Substitutions in a minibinder against FliW

The starting design was a three-helix minibinder of 69 residues, set against the flagellar assembly factor FliW from Thermotogales.

Starting binder: MFFFLEMFEELLKAEGKSPEEIEKEKKEFLKKLDKLEKEVSKGPKALSKEAREAYKLFSEAFQEWKKLQ

Target: MLCETKVGEVEVSESKILVFERGIPGFEHLRKFTIVELEQTKPFRWLVSLEDANVALPIVNPWLVRVDYSFDLSEADREELKLESSDEIEVWVVVTIPAGVPSEASVNLFAPIVINKSRNLAKQVLLEGSEYKLRHRISEELERSNEILKRMQKE

Predicted structure:
Amino acid sequence: MLCETKVGEVEVSESKILVFERGIPGFEHLRKFTIVELEQTKPFRWLVSLEDANVALPIVNPWLVRVDYSFDLSEADREELKLESSDEIEVWVVVTIPAGVPSEASVNLFAPIVINKSRNLAKQVLLEGSEYKLRHRISEELERSNEILKRMQKE
Amino acid sequence: MFFFLEMFEELLKAEGKSPEEIEKEKKEFLKKLDKLEKEVSKGPKALSKEAREAYKLFSEAFQEWKKLQ
């Protein structure tokens, strides 16, 4: 199926359609999304709406930025995602890229997008009570992550 | 829109690399990034030596690109 999206026309199979049953904060009326990979924007991906061609969110694998990223899903979040013990999950975080200063890009580690890959159900989860913030500068997180990896290499 | 491959290209041009060298290194960078991404969600202790080197390369490229801005 060919769909018009903010990043252009995309062929989308049923197996690639992600359902956000309550939408995403700020886009509660939009429920169907897919993830588009463009070679020129790797490692970023695009979470694009299939219902509004003006809506796309840049996302990234949070472990590429914060190597020790970790969180637990609440019982309520697991129930909303219909997670079973054998289900595989996929995690992304939204990137904010300030106009004119892309080197100051940040990631939202407080609110990961969590996907139940077995059911293609997704939700932006709020990590209430965590130390994570809405904006973690990518440059600062990469420095921190490399210091962690450097220490582990020295044992 | 921010494009990491354009960032990498800018760095290589600043180092005086030829167009052929740039294309080769971009292709190698993408392969390393794919390998890193497959491993990284398992945590820092699970990373292979190759994945750790790719992480370092990614971080260094970003930091050098920031200096060019």
């Amino acid at each position: 199926m060919l769909c018009e999206t903010k990043v252009g026309e995309v062929e989308v199979s049923e197996s690639k359609i992600l359902v956000f049953e309550r939408g995403i904060p700020g886009f509660e009326h939009l429920r169907k999304f897919t993830i588009v990979e463009l070679e020129q924007t790797k490692p970023f991906r695009w979470l694009v709406s299939l219902e509004d061609a003006n809506v796309a969110l840049p996302i990234v694998n949070p472990w590429l930025v914060r190597v020790d990223y970790s969180f637990d899903l609440s019982e309520a979040d697991r129930e909303e995602l219909k997670l079973e013990s054998s289900d595989e999950i996929e995690v992304w975080v939204v990137v904010t890229i300030p106009a004119g200063v892309p080197s100051e890009a940040s990631v939202n580690l407080f609110a990961p997008i969590v996907i139940n890959k077995s059911r293609n159900l997704a939700k932006q989860v709020l990590l209430e009570g965590s130390e994570y913030k809405l904006r973690h500068r990518i440059s600062e997180e990469l420095e921190r992550s490399n210091e962690i990896l450097k220490r582990m290499q020295k044992e | 829109m921010f494009f990491f491959l354009e960032m990498f290209e800018e760095l290589l041009k600043a180092e005086g690399k030829s167009p052929e060298e740039i294309e080769k290194e971009k292709k190698e960078f993408l392969k390393k990034l794919d390998k890193l991404e497959k491993e990284v969600s398992k945590g820092p202790k699970a990373l292979s030596k190759e994945a750790r080197e790719a992480y370092k390369l990614f971080s260094e490229a970003f930091q050098e690109w920031k200096k060019l801005q």

The binder's N-terminal residues lay over target Gln40, Thr41, Phe44 and Trp46. Helix 2 formed salt bridges with target Lys42 and Arg45, and the following loop reached target Trp63 and Met152. Helix 3 ran along the target helix carrying Leu142, Asn146 and Leu149. All structures and binding outcomes here were computed predictions, not laboratory measurements. Each trial was made on the current lead, initially the starting design, and its substitutions were kept only if predicted binding improved.

1. The F2W+F4W+E37Y+F62S variant, modelled with the target, was seemingly a far weaker binder. The original phenylalanines had covered target Pro43, Phe44, Ile97 and Leu142, while binder Glu37 had paired with target Arg45. The variant could not be placed reliably, so the loss could not be traced to any one substitution.

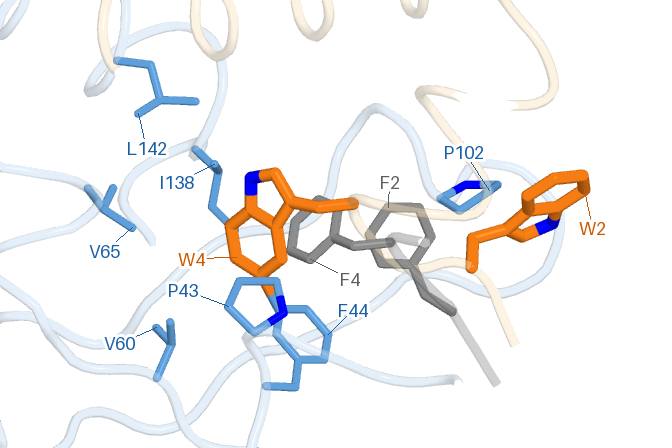
F4W and F2W near target Pro43, Phe44 and Pro102, with old side chains gray, new ones orange and target residues blue. Each close-up shows one of several predicted models, with close polar atoms joined by dashes; only those that persist from model to model count as bonds in the text.

2. For the L30F variant, the predicted strength of binding persisted. Like the leucine, the new ring on helix 2 rested against target Lys42, but it no longer met target Glu39. Extra bulk apparently offered little beside this charged loop.

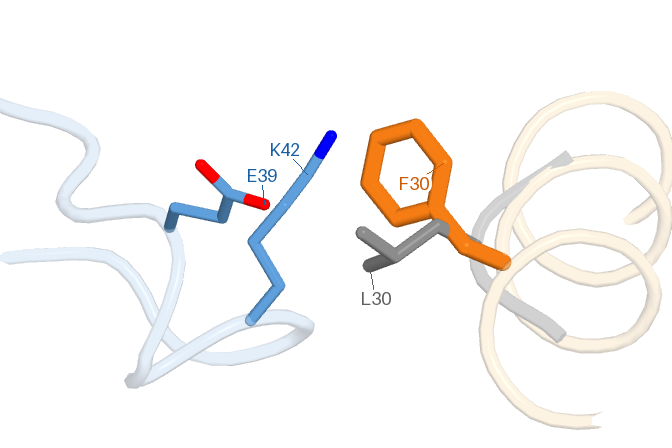
L30F beside target Glu39 and Lys42.

3. In terms of predicted binding, K66N left the binder on par with the current lead. Asparagine, near the end of helix 3, still touched target Ser103 but gave up the salt bridge to target Glu104, suggesting that this pair contributed little.

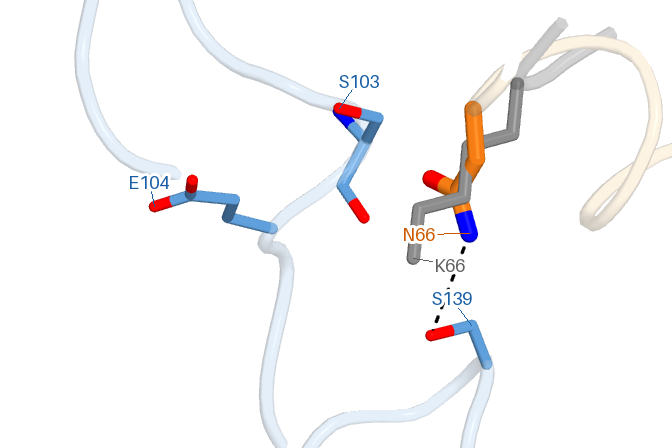
K66N with target Ser103, Glu104 and Ser139.

4. The modelled E37F variant appeared to be a much weaker binder. Phenylalanine kept contact with target Leu64 and reached target Pro43, but the salt bridge to target Arg45 was gone, and binder Leu30 and Leu33 lost packing. Added nonpolar surface probably could not repay the missing charge and disturbed fit of helix 2.

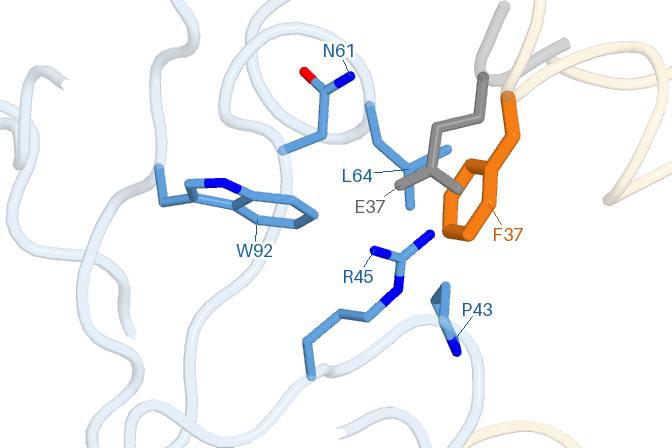
E37F among target Pro43, Arg45, Asn61 and Leu64.

5. With S59R, computed binding strength held about steady. In helix 3, the serine's hydrogen bond to target Asn146 gave way to packing against target Leu142 and Asn146 and a salt bridge to target Glu143. The binder's loop meanwhile lost contacts with target Trp63 and Met152, perhaps cancelling the gain.

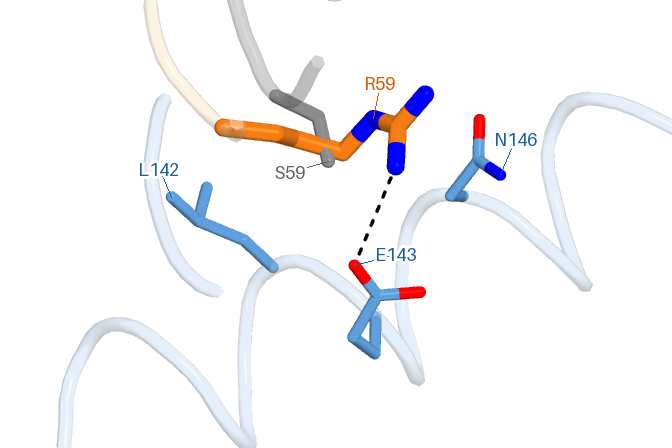
S59R beside target Leu142, Glu143 and Asn146.

6. F2K+F4V+D34E+E37H was predicted to make the binder far inferior to the current lead. Binder Lys2 left the nonpolar patch of target Phe44, Ile97 and Pro102. Binder Glu34 took over the salt bridge to target Arg45 from position 37, but sat near the like charge of the target's own Glu37. Lost burial and repulsion were both plausible costs, though neither was isolated.

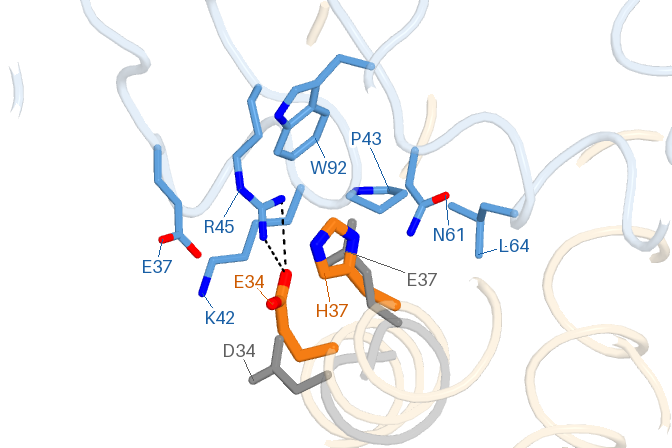
E37H and D34E with target Glu37, Lys42, Arg45 and Asn61.

7. The Y55R variant, modelled in the complex, seemed a far weaker binder. From helix 3, tyrosine had nestled among target Leu64, Val67, Leu142 and Leu149 and hydrogen-bonded to the nearby backbone. Arginine retained only the bond to target Leu64 and packing against target Leu149. A charge was probably ill suited to so hydrophobic a site.

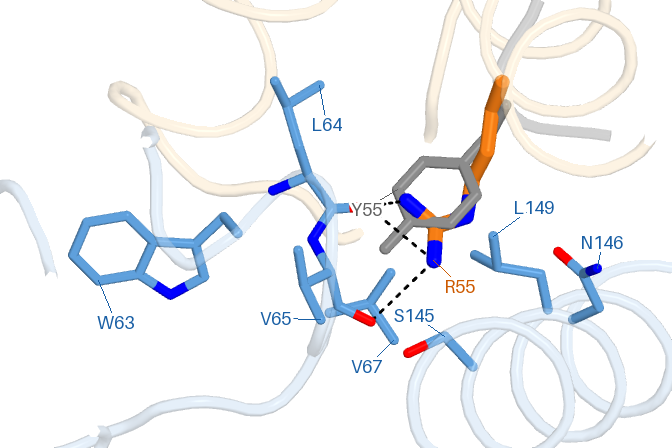
Y55R among target Trp63, Leu64, Val67 and Leu149.

8. For L5Y, expected binding strength stayed much the same. Tyrosine, early in helix 1, kept target Gln40 and added target Glu39. Binder Phe2 and Phe3 changed partners, so the N-terminus seemed to rearrange without net benefit.

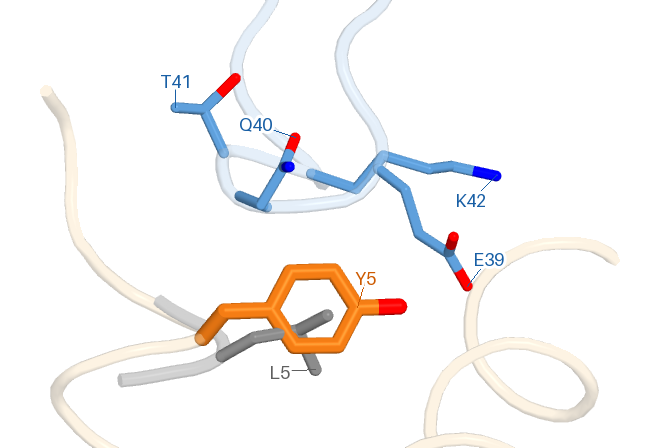
L5Y near target Glu39 and Gln40.

9. S41K put the binder level with the current lead in predicted binding. The loop serine had leaned on target Trp63, whereas lysine only grazed target Ile89. The serine's contact thus appeared dispensable.

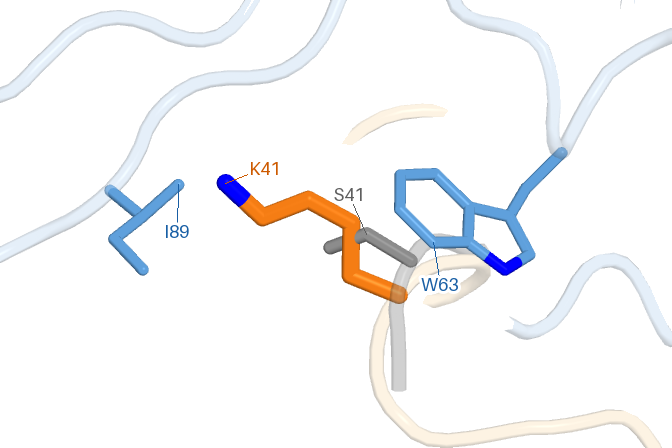
S41K with target Trp63 and Ile89.

10. The S59A variant, modelled with the target, was seemingly a stronger binder and became the current lead. Alanine traded the hydrogen bond to target Asn146 for packing against that residue and target Leu142. A methyl group presumably fitted well between the helices, and alanine's preference for helical structure may have helped.

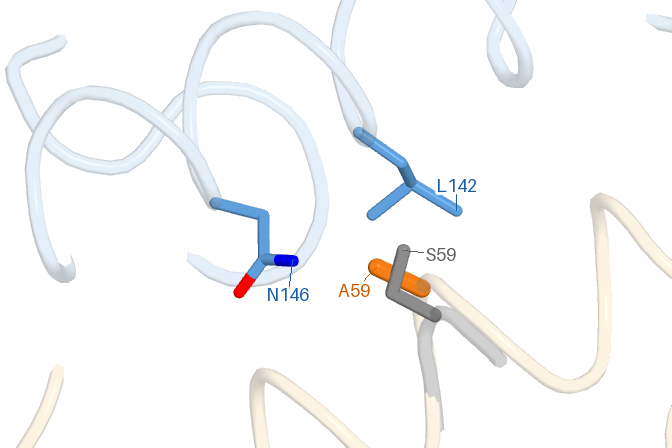
S59A beside target Leu142 and Asn146.

11. For V40A+Y55M+K56M+F58L, the predicted strength of binding grew, and all four substitutions were carried forward. Binder Met55 gave up the tyrosine's hydrogen bonds but stayed among target Leu64, Val67 and Leu149. Binder Met56 reached beyond target Asn146 to Leu149 and Lys150 on the same helix. Binder Leu58 kept target Leu142, and binder Ala40 kept target Trp63 while releasing target Leu64. Flexible nonpolar packing may have improved the fit, but no single substitution could be credited.

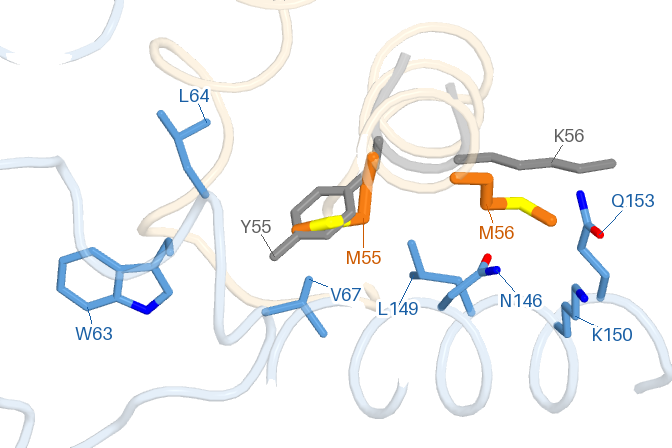
Y55M and K56M with target Leu64, Val67, Asn146, Leu149 and Lys150.

12. In predicted binding, F3S made the binder superior to the current lead, which it replaced. Phenylalanine had lain against target Thr41, Phe44 and Trp46. Serine kept the threonine contact and hydrogen-bonded to the backbone of target Gln40, while binder Met1 gained target Thr41 and Phe44. The small residue seemingly anchored the loop and made room for the methionine.

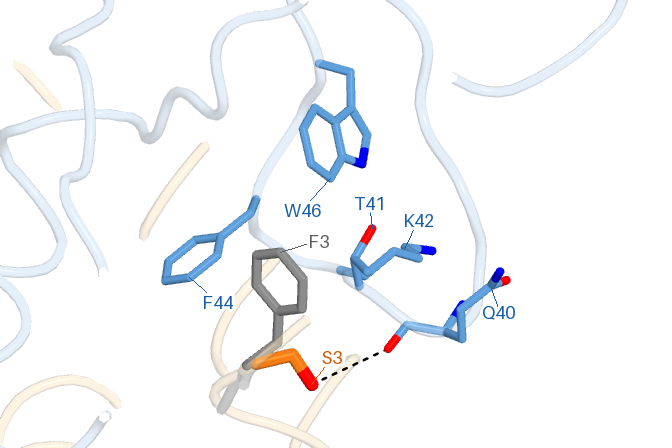
F3S near target Gln40, Thr41, Phe44 and Trp46.

13. The modelled A40V+P44A+R52A+K66G variant looked a much weaker binder, and its pose shifted. Binder Val40 still met target Trp63, but the three shortened residues disengaged. Binder Pro44 had held target Val67, Asp68, Ile148 and Met152, while binder Arg52 and Lys66 had met target Leu149 and Ser139, respectively. Losing the proline's packing and rigidity was a plausible cause, though it was not tested alone.

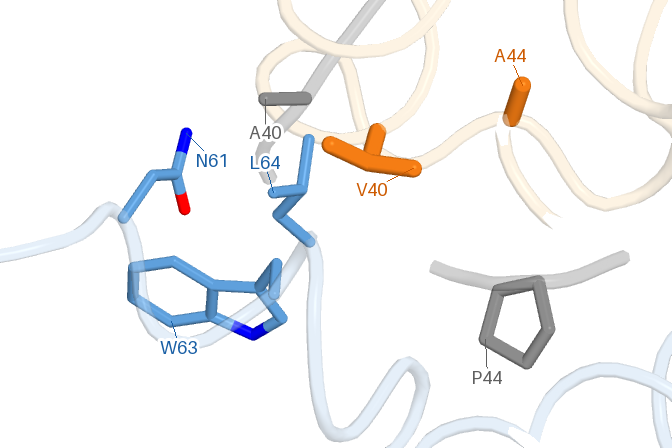
P44A and A40V near target Asn61, Trp63 and Leu64, with the old binder laid onto the new pose.

14. For S3N, computed binding strength shrank sharply. Asparagine preserved both the hydrogen bond to target Gln40 and the contact with target Thr41, so its own contacts did not explain the drop. Binder Phe4 lost target Ile138, hinting that the larger side chain altered how the N-terminus sat.

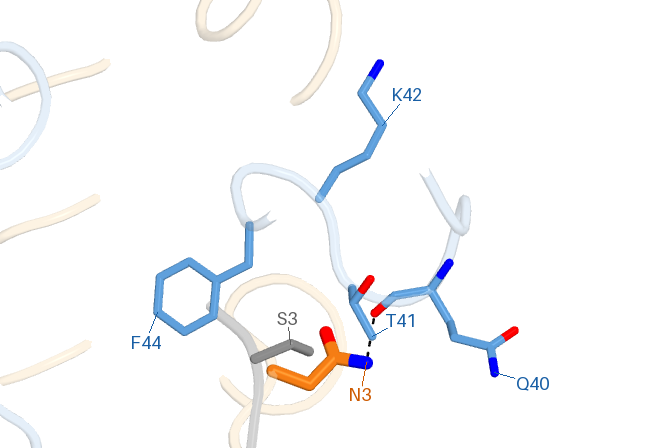
S3N beside target Gln40, Thr41 and Phe44.

15. K35L was predicted to leave the binder on par with the current lead. Neither lysine nor leucine at this helix 2 position made lasting contact with the target, consistent with the lack of effect.

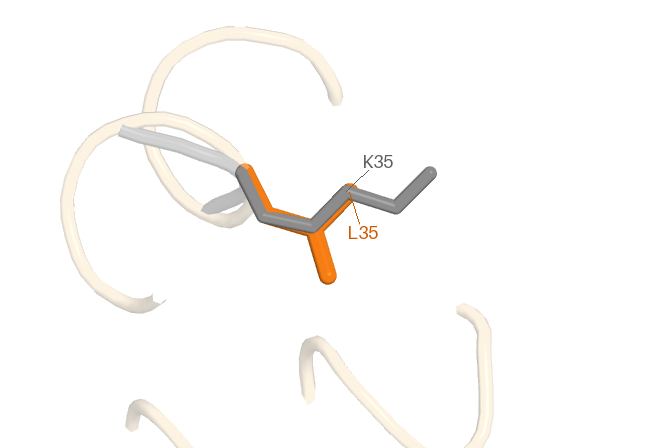
K35L, with no target residue near enough to draw.

16. The E15K variant, as modelled, seemed no different as a binder. This helix 1 position stayed off the interface before and after, which probably explained why reversing its charge mattered so little.

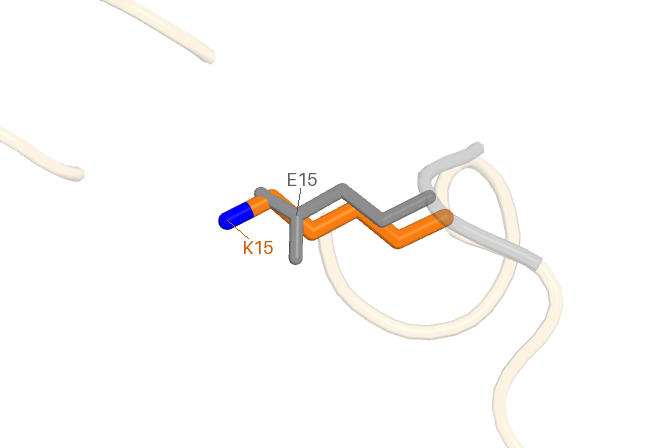
E15K, with no target residue within drawing range.

17. For M1P+E9D+A46K+L47M, predicted binding strength fell steeply. Binder Met1 had spread across target Thr41, Phe44, Trp46, Pro58 and Ile97, whereas proline merely brushed the threonine. Binder positions 9 and 46 stayed off the interface, and binder Met47 settled against target Val67. The vacated N-terminal site was the likeliest cause, although the substitutions were not separated.

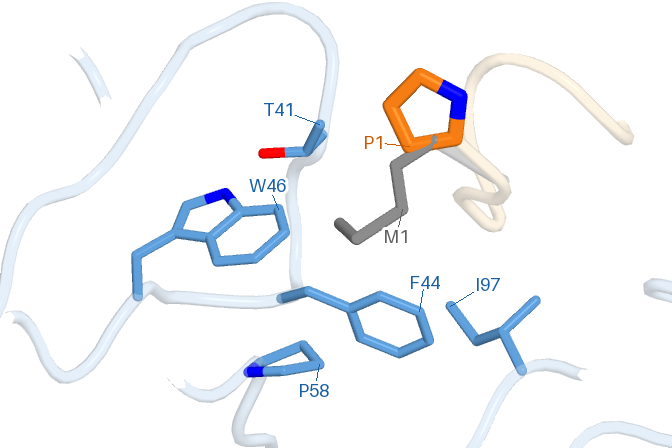
M1P with target Thr41, Phe44, Trp46, Pro58 and Ile97.

18. In computed binding, L33H made the binder far inferior to the current lead. Leucine on helix 2 had covered target Pro43, but histidine lost that contact and scarcely reached target Leu64. A polar ring was presumably a poor replacement for aliphatic packing against proline.

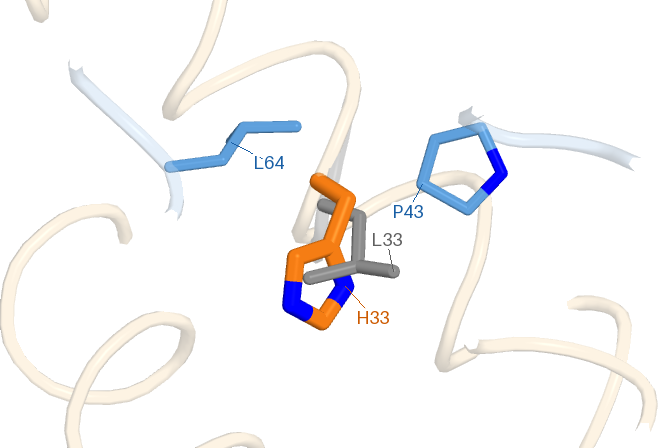
L33H near target Pro43 and Leu64.

19. The A59Y variant, modelled with the target, was seemingly a far weaker binder. Tyrosine kept target Leu142 and Asn146 and added target Glu143, yet binder Ser3, Phe4 and Met56 each lost packing. Since flexible arginine had earlier matched serine here, the trouble may have been the rigid ring more than size alone.

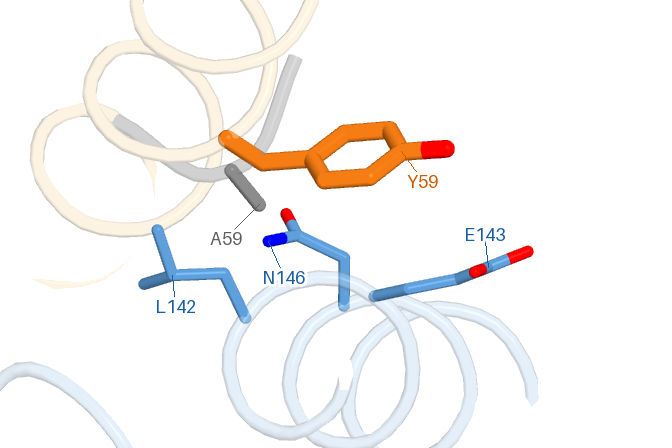
A59Y beside target Leu142, Glu143 and Asn146.

The best design came from trial 12 and carried F3S+V40A+Y55M+K56M+F58L+S59A. Its interface was confidently modelled, and its predicted binding was far better than that of the starting design.

Final binder: MFSFLEMFEELLKAEGKSPEEIEKEKKEFLKKLDKLEKEASKGPKALSKEAREAMMLLAEAFQEWKKLQ

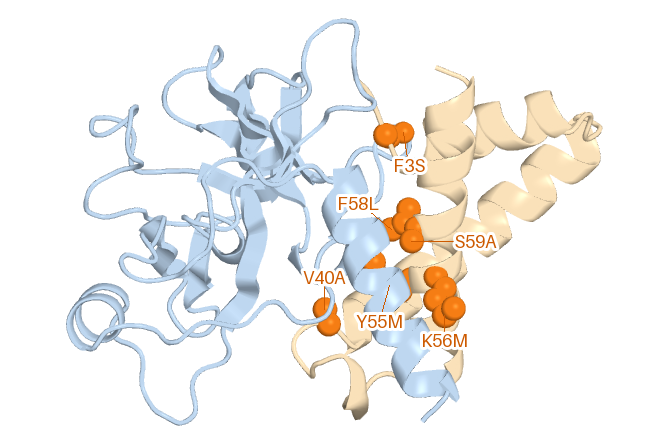
The final complex, with the target pale blue, the binder pale orange and side chains that differ from the start as orange spheres.

Overall, the predictions favored a largely nonpolar interface with a few well-placed polar groups. At the binder's N-terminus, that meant Met1, Phe2 and Phe4 around target Phe44, with a small serine at position 3 bonding to the target backbone. On helix 2, they favored Leu33 against target Pro43 and an acidic Glu37 opposite target Arg45. Binder Pro44 held the following loop against target Val67 and Met152. Along helix 3, binder Met55, Met56, Leu58, a compact Ala59 and Phe62 covered the target helix bearing Leu142 and Leu149. Several of these preferences, including Met1 and Pro44, rested only on contacts and grouped substitutions.

The predictions disfavored asparagine at binder position 3, histidine at 33, phenylalanine at 37, arginine at 55 and tyrosine at 59. The single substitutions tried at binder positions 5, 15, 30, 35, 41 and 66 made little difference, and an added local contact was generally not favored when packing elsewhere gave way.